# Building a Binder for a DUF6702 Family Protein, Change by Change

Our target is a DUF6702 family protein from Pseudoalteromonas, possibly one domain of it: MNTKLLIMSLLFVSSSGVAHQLKSAKTTVHINRVNGHVEVLHRYYVHDVEHAAEVLFGTNTDIFTNMEAQKRFADYVSEHVHFKVAGGKRLSLVNLGTHIDGPFFIVYQETQSSGKHAIVSMQNRVLQDIWPEQINMVYFEEKNSIRSLHFDKGDDWLPIIFNEAR

The starting binder, a minibinder: MKKFANQQILFELEQIVKEKREKGVEISFAEEFEIIQLLLQLGKTTDKEEAKKLKKKAKEKLKKYLGLKEEEIDEFFVKAFKNFQ

Computed backbone of the complex, before any changes:
Amino acid sequence: MNTKLLIMSLLFVSSSGVAHQLKSAKTTVHINRVNGHVEVLHRYYVHDVEHAAEVLFGTNTDIFTNMEAQKRFADYVSEHVHFKVAGGKRLSLVNLGTHIDGPFFIVYQETQSSGKHAIVSMQNRVLQDIWPEQINMVYFEEKNSIRSLHFDKGDDWLPIIFNEAR
Amino acid sequence: MKKFANQQILFELEQIVKEKREKGVEISFAEEFEIIQLLLQLGKTTDKEEAKKLKKKAKEKLKKYLGLKEEEIDEFFVKAFKNFQ
């Protein structure tokens, strides 16, 4: 079954509930001034994660009570969000953990090194393989300013300049 | 389900973390996540002795990682757990 047919099946099943729901996510990125780690927080709607887990891991997946399913979703996130630093190398992030905050599923990531991290581009395709309308908003937080990117389906690597000096 | 009570806990912690960051006190994500787990477990537990232990640990971490004074910690718990009886 091709991706188009699978997407149509998902839309049919949830058409009455999804037709009025914005498919979006929020990610924040900042550099911790004490340890120099890049810290990344992802916020997804828990209903979207629940549906995605059914597609990715099977129809009996309960994201609310199954800690392994939560970990598997966090691993899926890490496979679809990437940063490049100056020189072209990808930033190495680890998953710290997850929790549910009301209607939101939260994923925490950080680097394990305190080296300088001059991020020059980002890729964020999370949930876009499931919903073509998914918009992933990313905010790069500095002391006095915020820069943003937004990723629609079809976006790949988008340029940004973000480092601890800013 | 008790998910709205967790929202208040997390909201009040987020406000303190933001305020402290503006004043130059920065908690790591690992430290913040540790506090979050303690507070969420505290909001979930029904055993009074377990709750006392969790609250004591959370107070120690709030003081250690965020530099909160006892009065600020007391105010945090009042605000964060206002929907708990």

Every structure and every binding outcome here is computed rather than measured, so experiments might disagree.

## p.Lys3Val + p.Arg21Val

The starting design is our first parent sequence, meaning the best design so far. Both changes fall in the binder's first helix. Lys3 only just reaches target Gly102, while Arg21 makes a hydrogen bond to target Arg33 through its backbone. Both become valine.

Introducing p.Lys3Val + p.Arg21Val is predicted to lower binding to the target, and by a large margin. The parent sequence stays. No reliable placement of this variant is predicted, so there are no new contacts to read. The old contacts don't really explain the size of the loss: the bond at position 21 comes from the backbone, which valine also has.

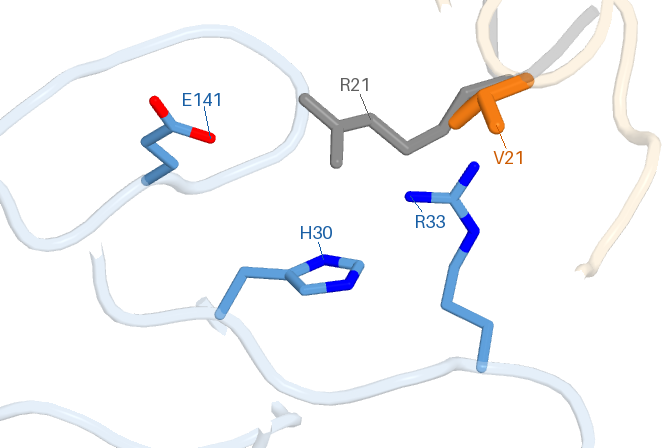
Close-up of p.Arg21Val laid onto the earlier design's pose, with the old side chain in gray, the new one in orange, and target residues His30, Arg33 and Glu141 in blue. Each close-up shows one of several predicted models, with close polar atoms joined by dashes; the description keeps to bonds found in a majority of the models.

## p.Phe29Trp

Phe29 sits in the binder's second helix. Its ring packs against target Glu39, Val40, Leu41 and Tyr108, and its backbone hydrogen-bonds to Glu39. Here it becomes tryptophan, a larger aromatic.

Judged against the parent sequence, the p.Phe29Trp variant's predicted hold on the target is far looser, so the change is dropped. The model can't settle on a pose. This is a single change, so the loss belongs to it, and the likely reason is size: the bigger ring may not fit where phenylalanine does.

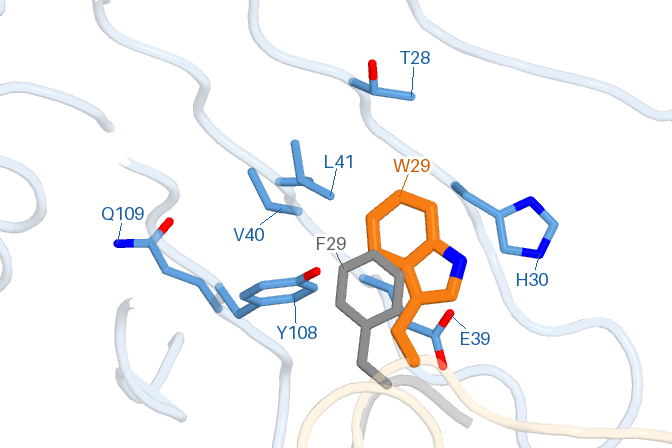
Close-up of p.Phe29Trp, with target residues Thr28, His30, Glu39, Val40, Leu41, Tyr108 and Gln109.

## p.Glu26Phe

Glu26 lies in the loop between the binder's first two helices, and it is busy. It pairs with target Arg33 in a salt bridge, hydrogen-bonds to His30 and to the backbone of Arg33, and packs on Asn32 and Arg33. One drawback is that it sits close to target Glu39, which carries the same charge. The change puts phenylalanine there.

p.Glu26Phe, applied to this binder, is predicted to yield a much looser binder of the target. We keep the parent sequence. Again no dependable pose emerges. Phenylalanine has no charge to offer Arg33 and can't form the side-chain hydrogen bonds, which probably accounts for much of the loss.

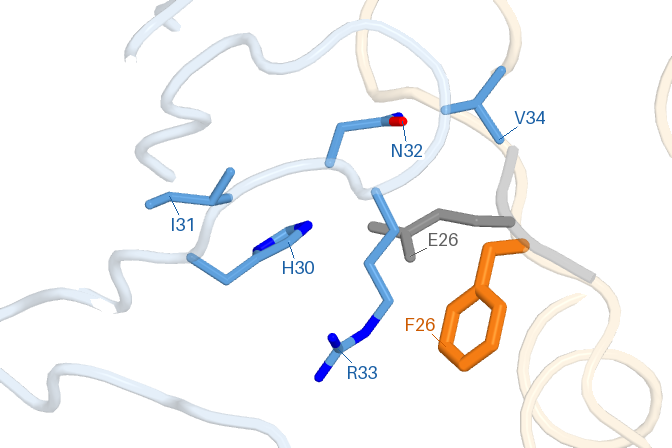
Close-up of p.Glu26Phe, with target residues His30, Ile31, Asn32, Arg33 and Val34.

## p.Leu10Tyr + p.Ile27Leu + p.Ala30Met

Three changes come together. Leu10, in the first helix, packs on target His99 and Asp101. Ile27, in the loop, gives a backbone hydrogen bond to target Asn32. Ala30, in the second helix, makes only marginal contact with target Leu96 and Glu110.

Predicted affinity for the target following p.Leu10Tyr + p.Ile27Leu + p.Ala30Met, with the parent sequence as reference, decreases sharply. None of the three is carried forward. The variant has no trustworthy pose. Tyrosine's larger, more polar side chain may suit Leu10's place poorly, but with three changes at once we can't assign the blame.

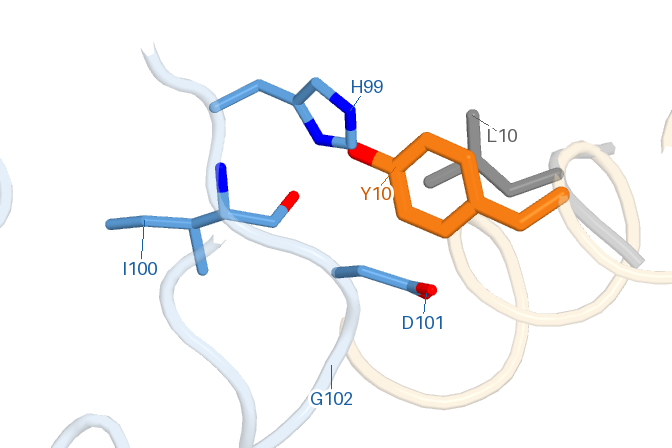
Close-up of p.Leu10Tyr laid onto the earlier design's pose, with target residues His99, Ile100, Asp101 and Gly102.

## p.Phe29Ala + p.Lys82Ala

We return to Phe29, with its packing on target Glu39, Val40, Leu41 and Tyr108. This time it is cut back to alanine. Lys82, in the binder's fourth helix, becomes alanine too; it has no steady contact with the target.

Carrying p.Phe29Ala + p.Lys82Ala, the binder is predicted to bind far worse than the parent sequence, which therefore stands. No pose can be relied on. Alanine is probably too small to replace the packing of phenylalanine, though the pairing leaves a share for Lys82 possible.

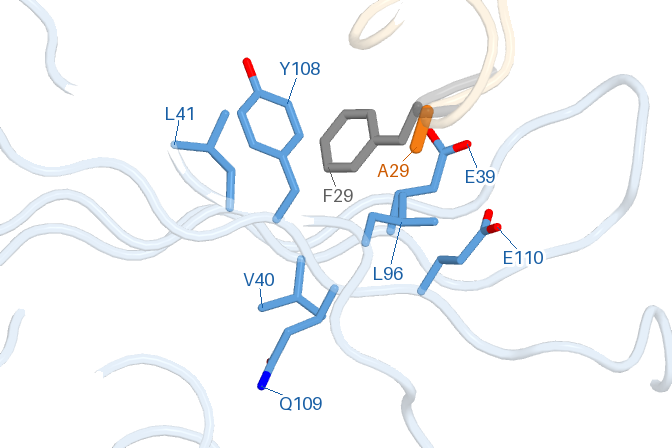
Close-up of p.Phe29Ala laid onto the earlier design's pose, with target residues Glu39, Val40, Leu41, Leu96, Tyr108, Gln109 and Glu110.

## p.Leu10Glu + p.Ile27Trp

Leu10, which packs on target His99 and Asp101, becomes glutamate. Ile27, with its backbone hydrogen bond to target Asn32, becomes tryptophan.

Introducing p.Leu10Glu + p.Ile27Trp is predicted to lower binding to the target greatly. The parent sequence is unchanged. This time we can see the modelled contacts. Trp27 keeps the backbone bond to Asn32. Glu10 still packs on Asp101 but no longer on His99, and it now holds its negative charge close to Asp101's own. That repulsion is a plausible cause. Elsewhere, the binder's Glu26 stops packing on Arg33 and Phe33 stops packing on His99, so the damage spreads.

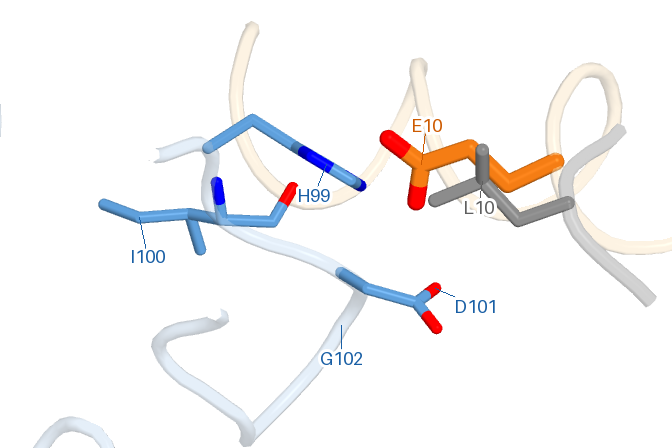
Close-up of p.Leu10Glu, with target residues His99, Ile100, Asp101 and Gly102.

## p.Phe29Trp + p.Phe33His

Tryptophan returns at position 29, now with a partner. Phe33 is one turn further along the second helix and packs on target Gly97, Thr98, His99 and Tyr108. It becomes histidine.

Judged against the parent sequence, the predicted hold of the p.Phe29Trp + p.Phe33His variant is far looser, and neither change is kept. There is no reliable pose. Since p.Phe29Trp alone is already predicted to cost a great deal, it may explain most of this result, and what histidine adds can't be separated out.

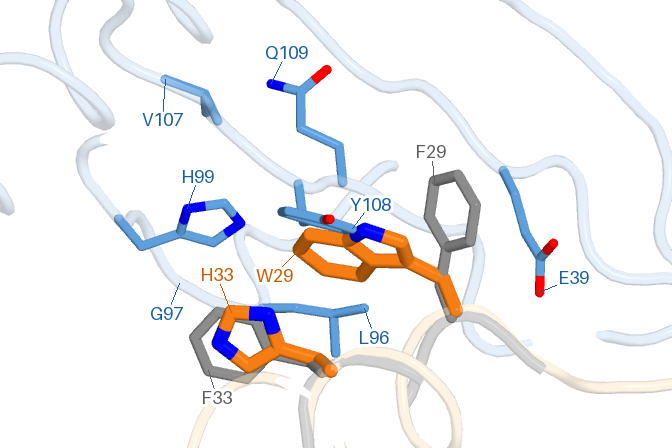
Close-up of p.Phe29Trp + p.Phe33His laid onto the earlier design's pose, with target residues Glu39, Leu96, Gly97, His99, Val107, Tyr108 and Gln109.

## p.Gln7Arg + p.Glu26Lys + p.Phe29Tyr

Gln7, in the first helix, packs on target Asp101 and Gly102, and it becomes arginine. Glu26, the salt-bridge partner of target Arg33, becomes lysine. Phe29 becomes tyrosine, which is phenylalanine plus a hydroxyl group.

p.Gln7Arg + p.Glu26Lys + p.Phe29Tyr, applied to this binder, is predicted to yield a much looser binder of the target. We stay with the parent sequence. The pose is again unreliable. The clearest suspect is Lys26, which would bring a positive charge towards Arg33 where a negative one had been, but the three changes are not tested apart.

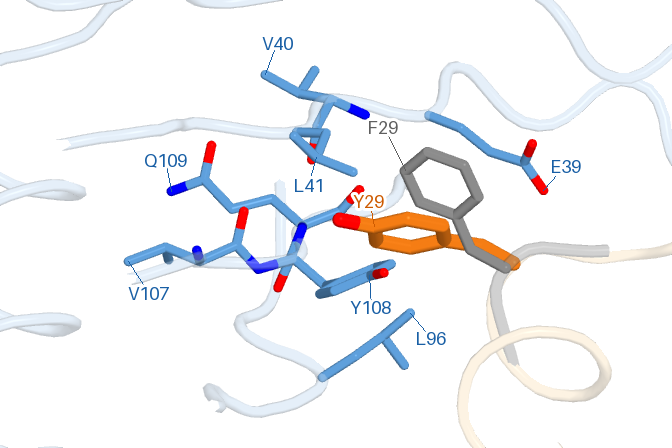
Close-up of p.Phe29Tyr laid onto the earlier design's pose, with target residues Glu39, Val40, Leu41, Leu96, Val107, Tyr108 and Gln109.

## p.Phe29Met + p.Phe33Val

Both second-helix phenylalanines change at once. Phe29, on target Glu39, Val40, Leu41 and Tyr108, becomes methionine. Phe33, on target Gly97, Thr98, His99 and Tyr108, becomes valine.

Predicted affinity for the target following p.Phe29Met + p.Phe33Val, with the parent sequence as reference, increases. This variant becomes the new parent sequence. Met29 keeps the backbone bond to Glu39 and the packing on Glu39, Val40 and Tyr108, but trades Leu41 for Leu96. Val33 packs on Leu96 and Tyr108, and the binder's Ala30 now packs on Leu96 as well. Glu26 gains packing on Val34, loses its packing on Arg33, and is no longer crowded by Glu39. Smaller or more flexible nonpolar side chains probably let the helix gather around Leu96, though we can't say which change matters more.

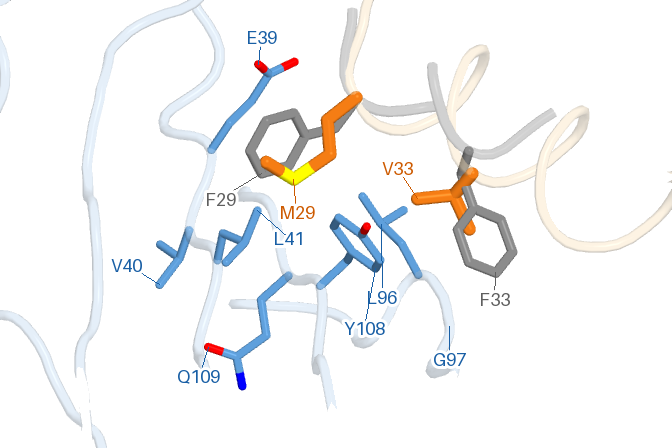
Close-up of p.Phe29Met + p.Phe33Val, with target residues Glu39, Val40, Leu41, Leu96, Gly97, Tyr108 and Gln109.

## p.Met29His + p.Val33Gly

The same two positions change again. Met29, packed on target Glu39, Val40, Leu96 and Tyr108, becomes histidine. Val33, packed on target Leu96 and Tyr108, becomes glycine.

Carrying p.Met29His + p.Val33Gly, the binder is predicted to bind far worse than the parent sequence, so methionine and valine remain. No pose is dependable. Glycine has no side chain to pack, and histidine is more polar than methionine; together they probably strip the nonpolar contact from this patch.

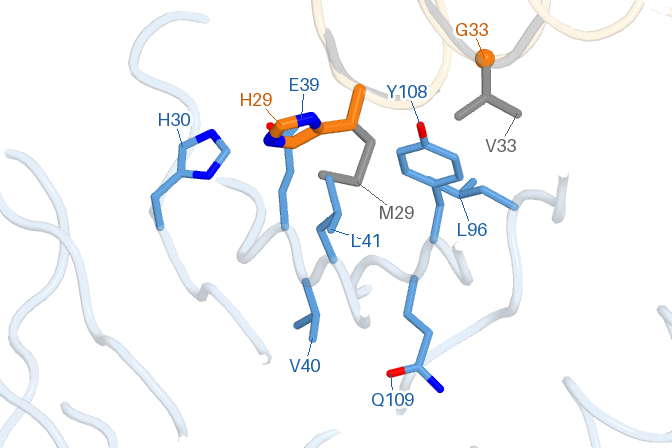
Close-up of p.Met29His + p.Val33Gly laid onto the earlier design's pose, with target residues His30, Glu39, Val40, Leu41, Leu96, Tyr108 and Gln109.

## p.Glu14Lys

Glu14 is in the first helix and has no steady contact with the target. The change to lysine reverses its charge.

Introducing p.Glu14Lys is predicted to raise binding to the target, and the lysine joins the parent sequence. Lys14 forms a salt bridge with target Asp101. With only one change made, the gain is its own, and the attraction between opposite charges is the likely reason.

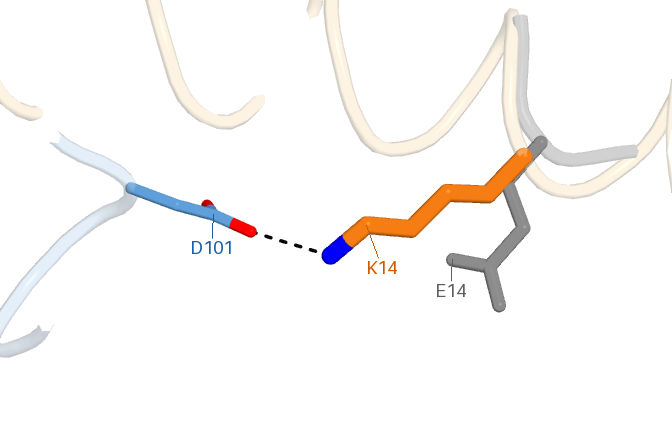
Close-up of p.Glu14Lys, with target residue Asp101.

## p.Arg21Leu

In the current parent sequence, Arg21 no longer has a steady contact with the target. Here it becomes leucine, on its own.

Judged against the parent sequence, the p.Arg21Leu variant's predicted hold on the target is looser, a plain loss though not a drastic one. Arginine stays. Leu21 touches nothing steadily either. Nearby, the binder's Glu26 gains hydrogen bonds to Asn32 and the backbone of Arg33, but loses its packing on Val34 and sits near the like charge of Glu39 again. These mixed shifts don't clearly explain the drop.

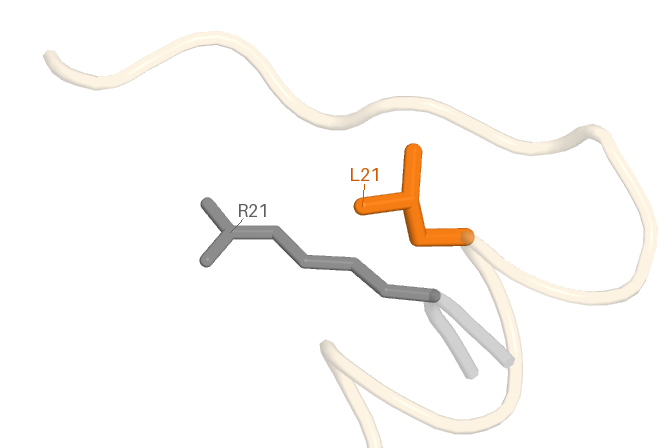
Close-up of p.Arg21Leu, with no target residue close enough to be drawn.

## p.Asn6Ser + p.Ala30Glu

Asn6, in the first helix, has no steady target contact and becomes serine. Ala30, in the second helix, packs on target Leu96 and becomes glutamate.

p.Asn6Ser + p.Ala30Glu, applied to this binder, is predicted to yield a much looser binder of the target. The parent sequence holds. No reliable pose is available. Position 30 lies near target Glu110, so a second negative charge there is the likelier problem, though the serine isn't tested separately.

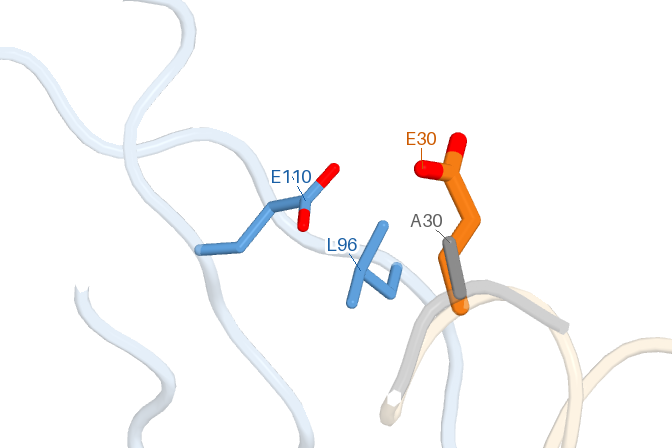
Close-up of p.Ala30Glu laid onto the earlier design's pose, with target residues Leu96 and Glu110.

## p.Arg21Leu + p.Ala30Arg + p.Glu32Leu

Leucine comes back at position 21, in company. Ala30, on target Leu96, becomes arginine. Glu32, also in the second helix and without a steady target contact, becomes leucine.

Predicted affinity for the target following p.Arg21Leu + p.Ala30Arg + p.Glu32Leu, with the parent sequence as reference, increases. All three changes are carried forward. The binder shifts its pose on the target. Leu21 and Leu32 both pack on target Met8, and Leu21's backbone bonds to Asn2. Arg30 keeps Leu96, packs on Glu110 and forms a salt bridge with it. Lys14 now packs on Leu11, and Glu26 bonds to the backbone of Arg33, while Gln37 gives up its bond to the backbone of Thr98. Leucine at 21 is predicted to hurt alone, so its value here probably depends on its partners and the new pose.

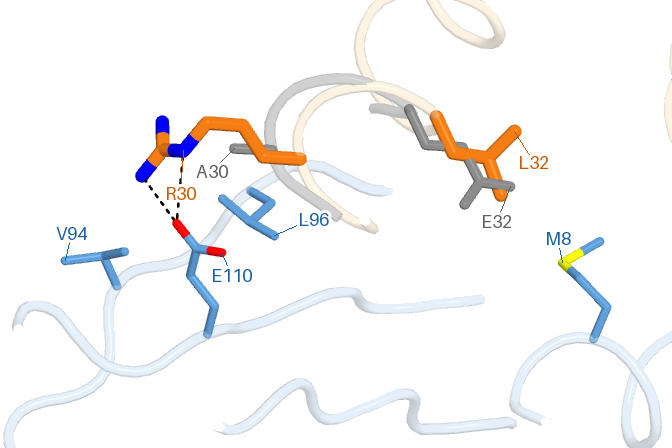
Close-up of p.Ala30Arg + p.Glu32Leu, with target residues Met8, Val94, Leu96 and Glu110.

## p.Glu26Gly + p.Ile36His + p.Leu40Asn

Glu26 packs on target Asn32 and Val34 and hydrogen-bonds to the backbone of Arg33; it becomes glycine. Ile36 and Leu40, further down the second helix, both pack on target His99. They become histidine and asparagine.

Carrying p.Glu26Gly + p.Ile36His + p.Leu40Asn, the binder is predicted to bind far worse than the parent sequence, which we keep. The pose shifts. Gly26 and Asn40 have no steady target contact, while His36 still packs on His99. Leu10 also lets go of His99, and Ile27 loses its backbone bond to Asn32. Glycine has no side chain to replace glutamate's contacts, a probable part of the loss, but the three changes can't be ranked.

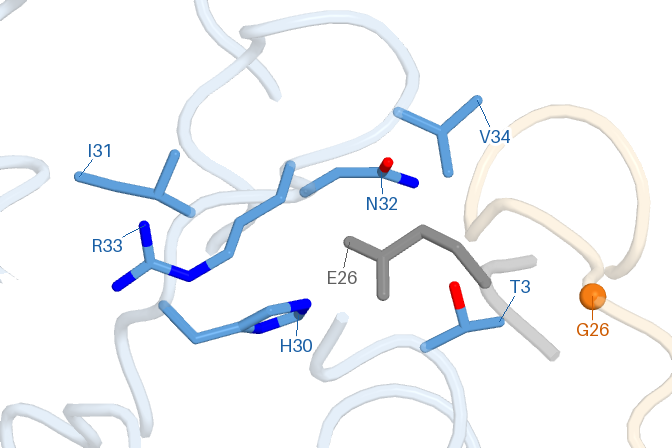
Close-up of p.Glu26Gly, with target residues Thr3, His30, Ile31, Asn32, Arg33 and Val34.

## p.Leu10His + p.Glu26Asp

Leu10, on target His99 and Asp101, becomes histidine. Glu26, with its contacts to target Asn32, Arg33 and Val34, becomes aspartate: the same charge on a shorter side chain.

Introducing p.Leu10His + p.Glu26Asp is predicted to lower binding to the target by a large margin, and neither change is kept. His10 still packs on His99 and Asp101. Asp26 keeps Val34 and gains a salt bridge with target Lys4, but loses Asn32 and the bond to Arg33's backbone. Ile27's backbone bond to Asn32 goes as well. Aspartate's shorter reach may be to blame, although histidine's part remains open.

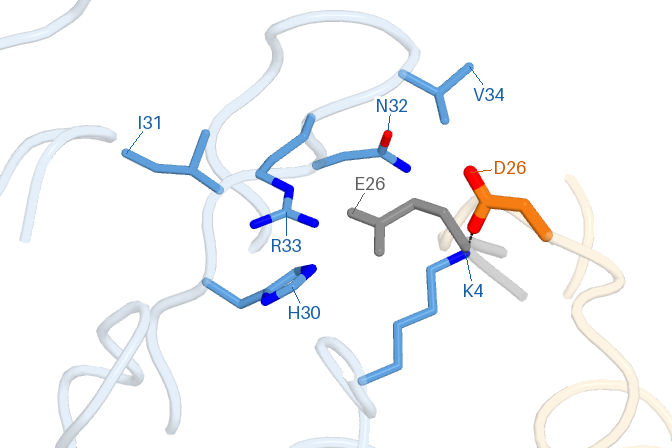
Close-up of p.Glu26Asp, with target residues Lys4, His30, Ile31, Asn32, Arg33 and Val34.

## The overall best design

The best design is the variant that brought in Leu21, Arg30 and Leu32, on top of Met29, Val33 and Lys14. It is predicted to bind far better than the starting design.

Final binder: MKKFANQQILFELKQIVKEKLEKGVEISMRELVEIIQLLLQLGKTTDKEEAKKLKKKAKEKLKKYLGLKEEEIDEFFVKAFKNFQ

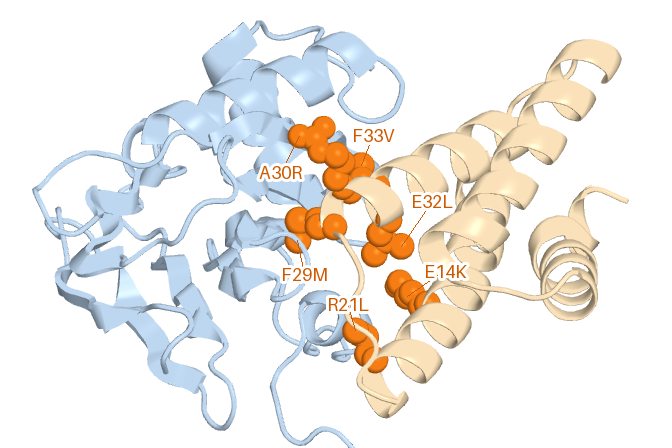
The whole final complex, with the target in pale blue, the binder in pale orange, and the side chains that differ from the start as orange spheres.

## What this target wants from a binder

The predictions favor a nonpolar second helix against target Leu96 and Tyr108. Position 29 wants a nonpolar side chain of middling size: methionine does well alongside Val33, while tryptophan alone costs a lot. Alanine, tyrosine and histidine appear only in losing combinations. At 33, valine works beside Met29; histidine and glycine have no success, but were never tried alone.

Charge should answer charge. Lysine at 14, facing target Asp101, is the clearest single gain. Arginine at 30, facing Glu110, belongs to a winning trio, whereas glutamate there sits in a losing pair. Glutamate at 10, close to Asp101, also fares badly in company.

In the loop, position 26 favors glutamate. Phenylalanine fails there by itself, and lysine, glycine and aspartate all fail in combinations. Nonpolar residues at 10, 36 and 40 look worth keeping near target His99, though no single change proves it.

Finally, leucines at 21 and 32 can use target Met8, but context matters: leucine at 21 alone is predicted to weaken binding. What to avoid, then, is excess bulk at 29, like charges facing the target's acids, and the loss of glutamate at 26.